# Editing a nanobody against a bacterial toxin

Target, a bacterial toxin: MVKWDDFTPYDFEYDFEKDKLAEHGVSFNESVECFFSNYQIRRNKSYNDRYQLIGQSYSGRKLKIIFQLKPNNVVRIITGWQI

Starting nanobody, numbered sequentially along the chain: EVQLVESGGGLVQAGGSLRLFCAASGFTVSSRLMAWLRQAPGKRREWVAYITPDGTIKYADSVRDRFTISRDNAKNTVSLQMNSLKPEDTAIYFCAAEDSSYDESGEIYYRKIHWGQGTQVTVSS

Predicted starting complex, target first:
């Protein structure tokens, strides 16, 4: 189980070939910005080791981001959308 | 109200040193995770170092053994000693304080981040 009080996401990964964020009009940069906002995180019950972050881009868009947490504080961004 | 004010930035030659300071008000620096982050032009913001309330310290690999985070509880400040500076350390450096909590069920993790305005560090080759 992840202990979020030690969570410091310094590195990000993303599948730019599939680019699932683009299907929802969200850029990779916006998704990363959410991790530097005031945010909340909960488990994604549909997939093992996936989580939902609700945060904000620098331009003020409220986004939900689906991600995996990999070893060494690497965040793998899966998809996301504006809410 | 929480406020953070950074100082100590400037222009320095490669191989040189700088010490950054972060003055905090509205809370005690020992009560929260305190961090330094940086953002270079055209790059995403990245964590540099942090110190937890219980005194645990962590550094990004790129600055380990060159930078030292410390806090002065009497002055309510956090500092970053930066040695052996390289041109790639050029960035705006931000002080941050993090509040976090879980909801009653423990299912939702909340994090609030307070930022300073930043201080520019420029390392010439």

Every structure here is a prediction, and binding outcomes are inferred from those structures rather than measured.

1. The first variant changes nanobody Tyr50 to Asn, Tyr110 to Phe and Ile113 to Pro. The tyrosines rest against target Thr8 and Gln40, respectively, while Ile113 touches target Phe36 and hydrogen-bonds through its backbone to Asn38. The variant is predicted to bind far worse than the starting design. No reliable binding pose emerges. Proline lacks a backbone NH and may disrupt the bond to Asn38, though its effect is not isolated.

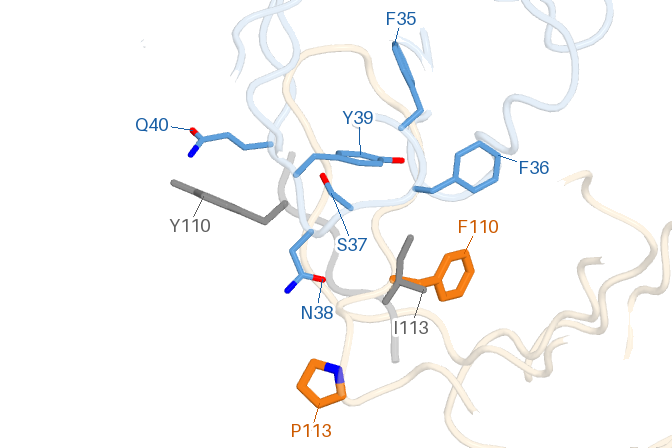
Ile113 to Pro and Tyr110 to Phe, overlaid on the earlier pose near target Phe36, Asn38 and Gln40, with old side chains gray, new ones orange and target residues blue. The close-ups each come from a single predicted structure, whose polar contacts are dashed; the discussion ignores those that don't recur across predictions.

2. Next come Tyr109 to Val, Arg111 to Leu and Ile113 to Val, all in the nanobody's CDR3 loop. Tyr109 pairs backbones with target Ile41 and contacts Trp4, Asp5 and Tyr39. Arg111 hydrogen-bonds to target Tyr39 and the backbone of Trp4 and Phe7, and Ile113 meets target Phe36 and Asn38. This combination ranks far worse. Its placement is uncertain, perhaps because smaller, nonpolar side chains cannot replace the aromatic packing and hydrogen bonds.

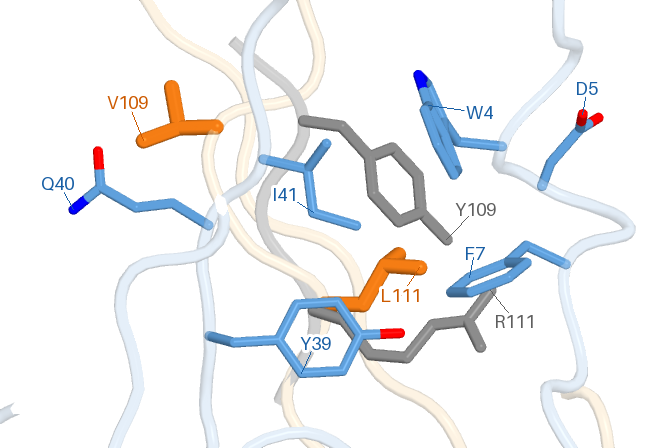
Arg111 to Leu and Tyr109 to Val, overlaid on the earlier pose near target Trp4, Phe7, Tyr39 and Ile41.

3. Tyr102 to Glu replaces a ring that lies against target Trp4 and hydrogen-bonds to its backbone, while Lys112 to His alters a contact with target Asn38. Together they are predicted to diminish binding greatly. No dependable pose results, and putting a charge beside Trp4 is one plausible cost.

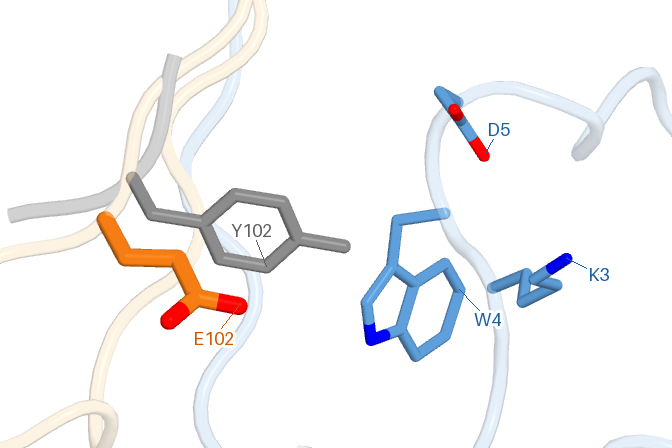
Tyr102 to Glu beside target Lys3, Trp4 and Asp5.

4. Arg32 to Ala in CDR1 and Ser100 to Asn in CDR3 change residues with no consistent target contact. The variant ranks about the same, so neither edit is kept. Asn100 only grazes target Asp5, apparently too lightly to matter.

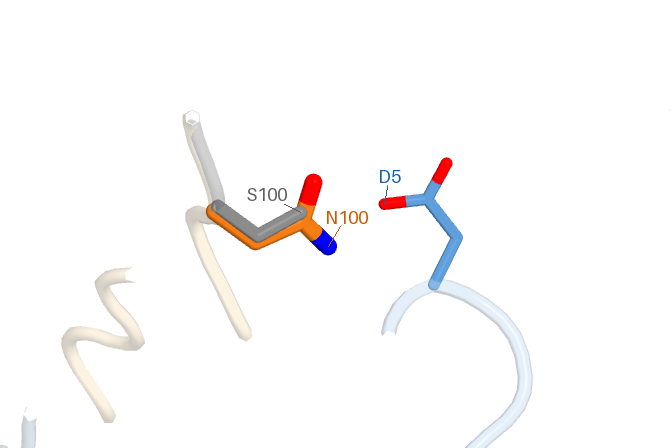
Ser100 to Asn near target Asp5.

5. This variant combines Tyr102 to Ala, Ile108 to Gly and Tyr109 to Leu. Both tyrosines contact target Trp4, and Ile108 lies against target Gln40 and Arg42. It is predicted to bind worse. The new contacts cannot be established, but lost aromatic surface and glycine's flexibility could both loosen the loop's hold.

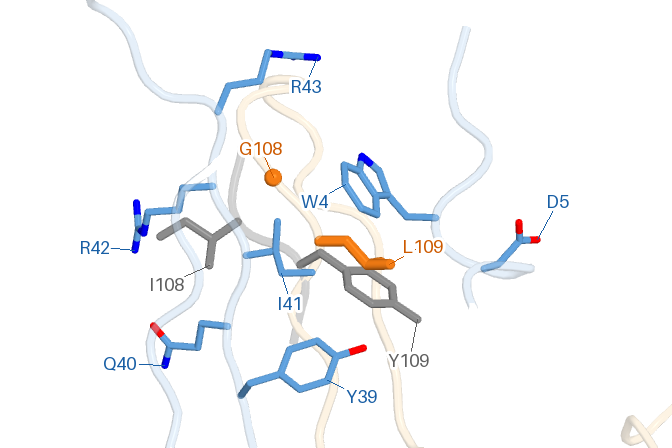
Tyr109 to Leu and Ile108 to Gly near target Trp4, Tyr39, Gln40 and Arg42.

6. Glu107 to Phe comes with Arg111 to Thr and Lys112 to Gln. Glu107 skims target Ile41, Arg42 and Arg43, Arg111 links target Trp4, Phe7 and Tyr39, and Lys112 touches target Asn38. The result ranks far worse and has no trustworthy pose. Threonine is probably too short to reach arginine's partners, although the other edits may contribute.

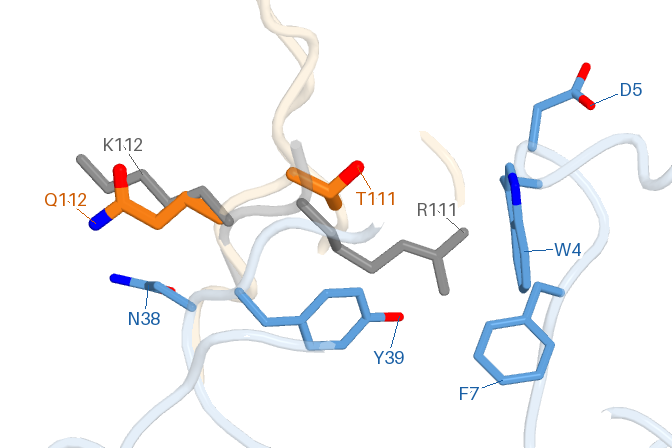
Arg111 to Thr and Lys112 to Gln, overlaid on the earlier pose near target Trp4, Phe7, Asn38 and Tyr39.

7. Tyr50 to Gln changes the CDR2 contact with target Thr8, and Arg111 to Ile replaces the hydrogen-bond donor facing target Trp4 and Phe7. The pair is predicted to diminish binding sharply. The pose is unresolved, possibly in part because isoleucine's side chain cannot donate hydrogen bonds.

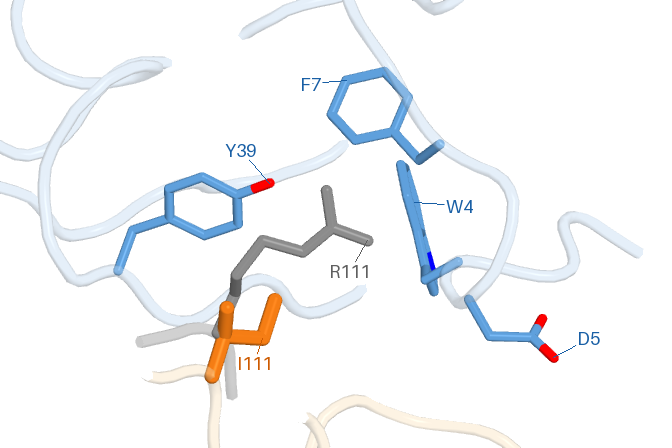
Arg111 to Ile, overlaid on the earlier pose near target Trp4, Phe7 and Tyr39.

8. Tyr109 to Phe removes just a hydroxyl. The tyrosine hydrogen-bonds to the backbone of target Trp4, nestles against Trp4, Asp5 and Tyr39, and pairs backbones with Ile41. This variant is predicted to bind better and replaces the start as the best design so far. Phe109 loses the bond to Trp4 but keeps the packing and pairing, while nanobody Arg111 gains a hydrogen bond to the backbone of target Asp5. Removing the hydroxyl may give the arginine room to settle there.

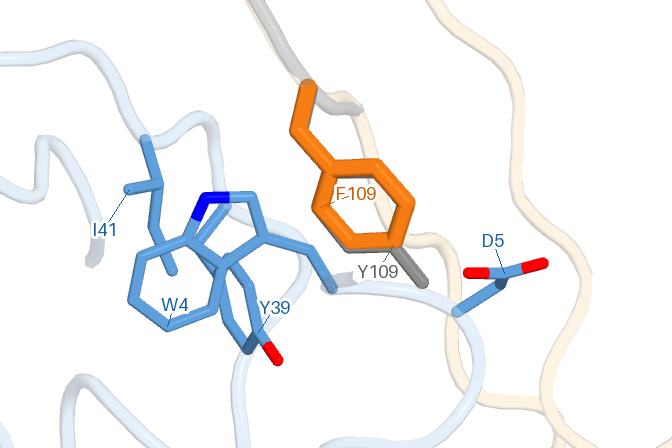
Tyr109 to Phe among target Trp4, Asp5, Tyr39 and Ile41.

9. Ser31 to Thr and Glu98 to Ile are added to the Phe109 design. Ser31 has no lasting target contact, and Glu98 only brushes target Phe7. The variant ranks better, and both edits are carried forward. Neither new residue consistently touches the target, so contacts do not explain the gain.

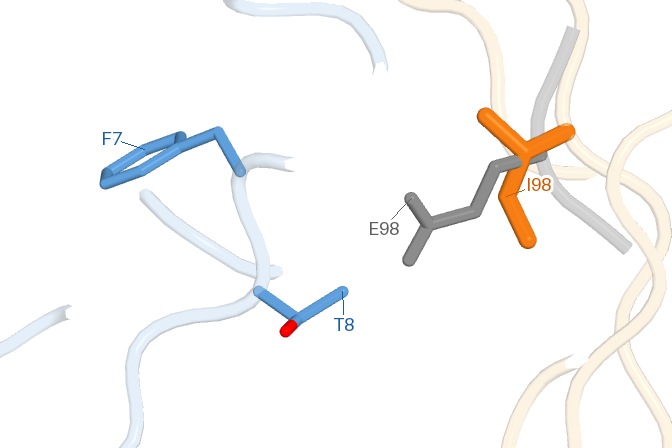
Glu98 to Ile near target Phe7 and Thr8.

10. Arg111 to Tyr is tried alone. The arginine now hydrogen-bonds to the backbone of target Trp4, Asp5 and Phe7, as well as to Tyr39. Against the best design so far, the variant ranks far worse. It cannot be placed reliably, suggesting that a rigid ring is a poor substitute for arginine's flexible reach and hydrogen-bond donors.

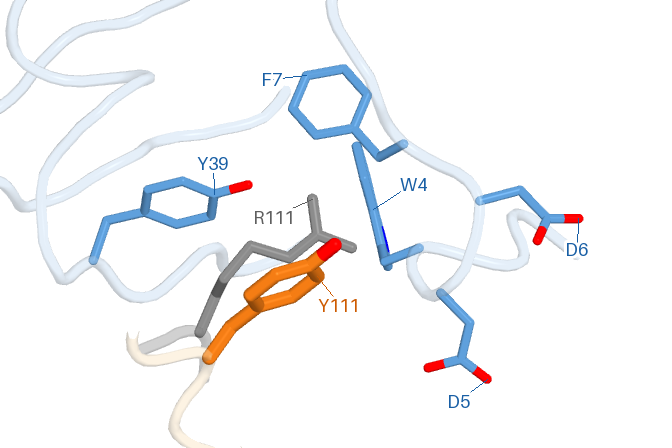
Arg111 to Tyr, overlaid on the earlier pose near target Trp4, Asp5, Phe7 and Tyr39.

11. Arg111 to Lys keeps a positive charge within that same hydrogen-bond network. The edit is predicted to diminish binding. Lysine retains the bonds to target Phe7 and Tyr39 but loses those to Trp4 and Asp5, while nanobody Leu33 gains contact with target Asp6. Charge alone seems insufficient: arginine's broad guanidinium group can span more backbone carbonyls than lysine's amine.

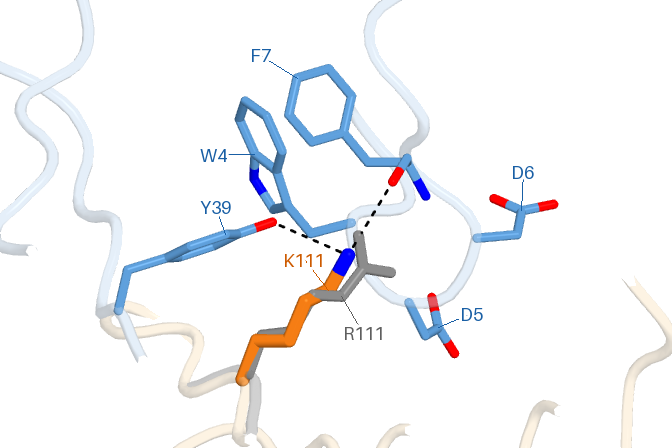
Arg111 to Lys beside target Trp4, Asp5, Asp6, Phe7 and Tyr39.

12. Glu104 to Asp shortens a CDR3 side chain that makes no regular target contact. The variant is predicted to bind about as well and is set aside. Asp104 keeps the charge and likewise has no steady partner, which may explain the unchanged result.

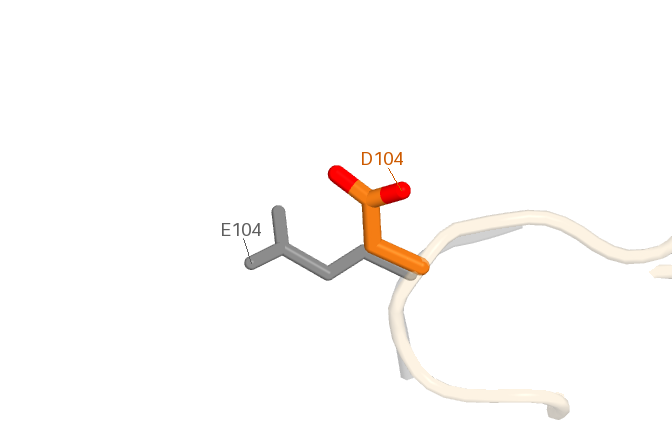
Glu104 to Asp, with no target residue close enough to show.

13. Tyr102 to Phe, Tyr110 to Ser and Arg111 to Ser come together. The tyrosines contact target Trp4 and Gln40, respectively, and the arginine bridges target Tyr39 and the backbone around Asp5. This variant is predicted to bind far worse. No convincing pose is found. Each edit removes a hydrogen-bonding group or packing surface, so the cost may be shared.

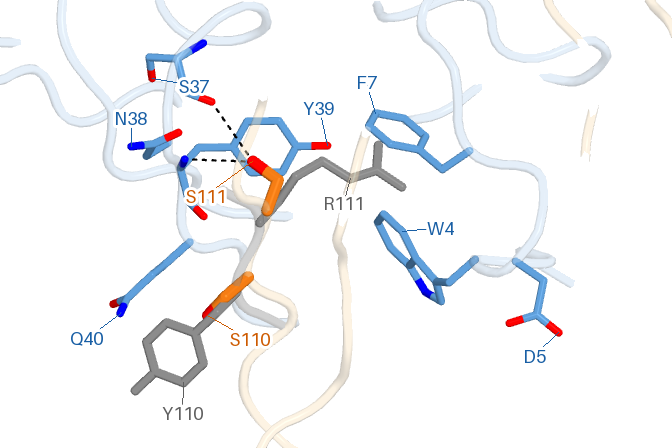
Arg111 to Ser and Tyr110 to Ser near target Trp4, Phe7, Tyr39 and Gln40.

14. The edits here are Ile108 to Trp, Phe109 to Tyr and Arg111 to Phe. Ile108 touches target Gln40 and Arg42, Phe109 sits against target Trp4 and Tyr39, and Arg111 holds its hydrogen-bond network. The variant ranks far worse. Trp108 adds contacts with target Ile41 and Ile54, and Phe111 lies among target Trp4, Phe7, Tyr39 and Ile41. However, arginine's side-chain bonds vanish, and nanobody Tyr102 loses its hold on Trp4. The added packing apparently cannot compensate.

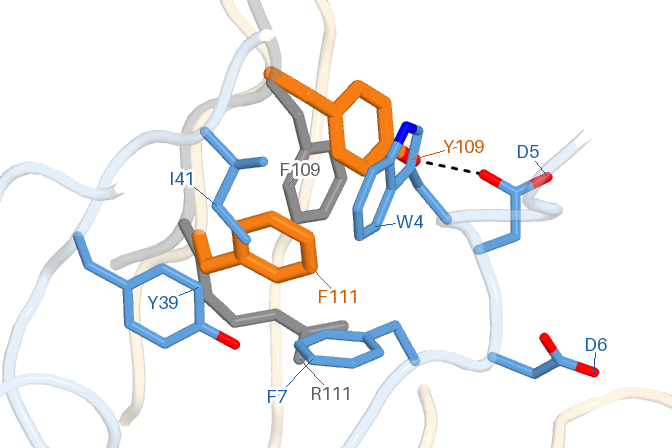
Arg111 to Phe and Phe109 to Tyr among target Trp4, Phe7, Tyr39 and Ile41.

15. Ser30 to Asn, Asp99 to Thr and Glu104 to Asp alter loop residues without stable target contacts. The combination is predicted to boost binding and becomes the best design so far. The new residues form no stable contacts either, leaving the gain unexplained. Glu104 to Asp was neutral alone, which suggests a role for one or both of the other edits.

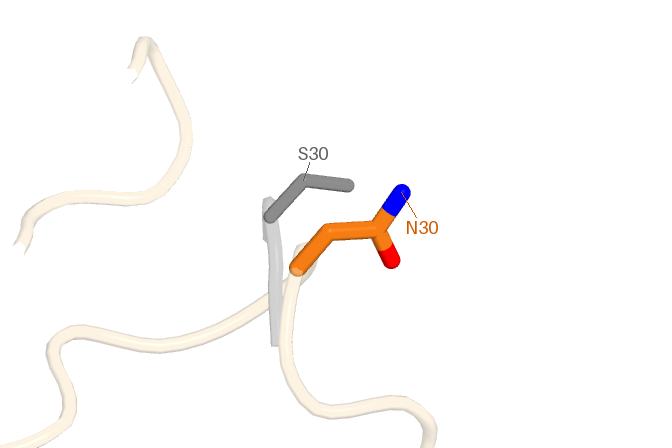
Ser30 to Asn, with no target residue near enough to draw.

16. Arg111 to Lys is tried on this updated design, where the arginine still bonds to target Trp4, Asp5, Phe7 and Tyr39. The variant ranks worse. The bonds to Trp4 and Asp5 again disappear, as does one from nanobody Trp115 to the backbone of target Phe36. The repeat supports the inference that arginine's shape matters here.

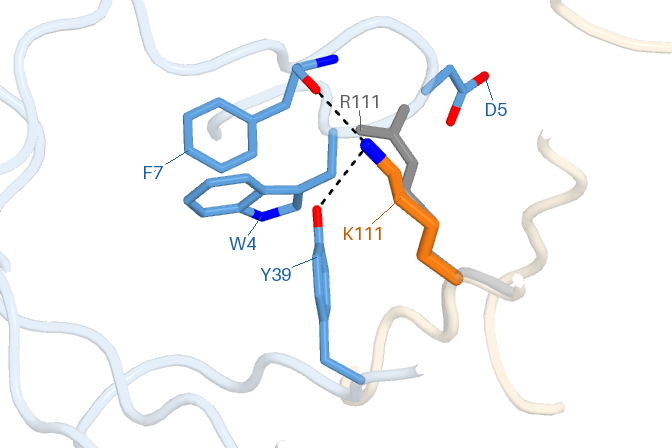
Arg111 to Lys near target Trp4, Asp5, Phe7 and Tyr39.

The best design overall carries Ser30 to Asn, Ser31 to Thr, Glu98 to Ile, Asp99 to Thr, Glu104 to Asp and Tyr109 to Phe. It is predicted to bind far better than the start, with a confidently modelled interface.

Final sequence: EVQLVESGGGLVQAGGSLRLFCAASGFTVNTRLMAWLRQAPGKRREWVAYITPDGTIKYADSVRDRFTISRDNAKNTVSLQMNSLKPEDTAIYFCAAITSSYDDSGEIFYRKIHWGQGTQVTVSS

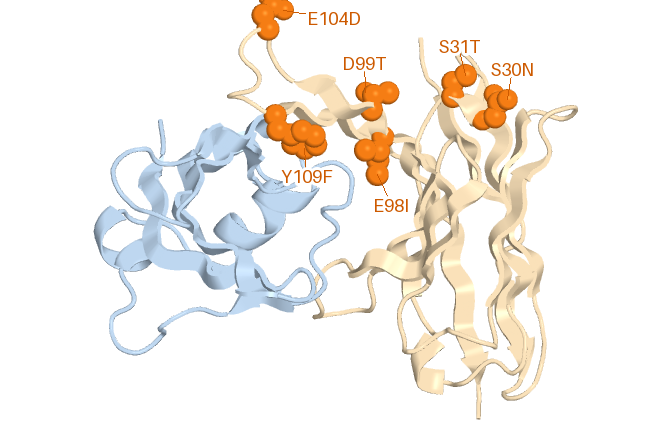
The whole final complex, with the target pale blue, the nanobody pale orange and side chains that differ from the start as orange spheres.

For this target, the predictions favor a CDR3 that pairs backbones with target Tyr39 and Ile41 while holding the loop from Trp4 to Phe7. The clearest preference is arginine at nanobody position 111, whose hydrogen bonds join these regions. At 109, phenylalanine is favored over tyrosine.

The favored design also keeps Tyr102 against target Trp4, Ile108 and Tyr110 against target Gln40, Lys112 beside target Asn38, and Trp47 and Tyr50 against target Thr8. Its hydrophobic Leu37, Ile113 and Trp115 gather around target Phe36, and its Arg44 forms a salt bridge with target Asp11. None of these nanobody positions is tested alone, so their individual needs are less certain.

The predictions argue against replacing Arg111, even with lysine, or changing several contact residues at once. They leave more room for edits at CDR1 and CDR3 positions outside the direct interface.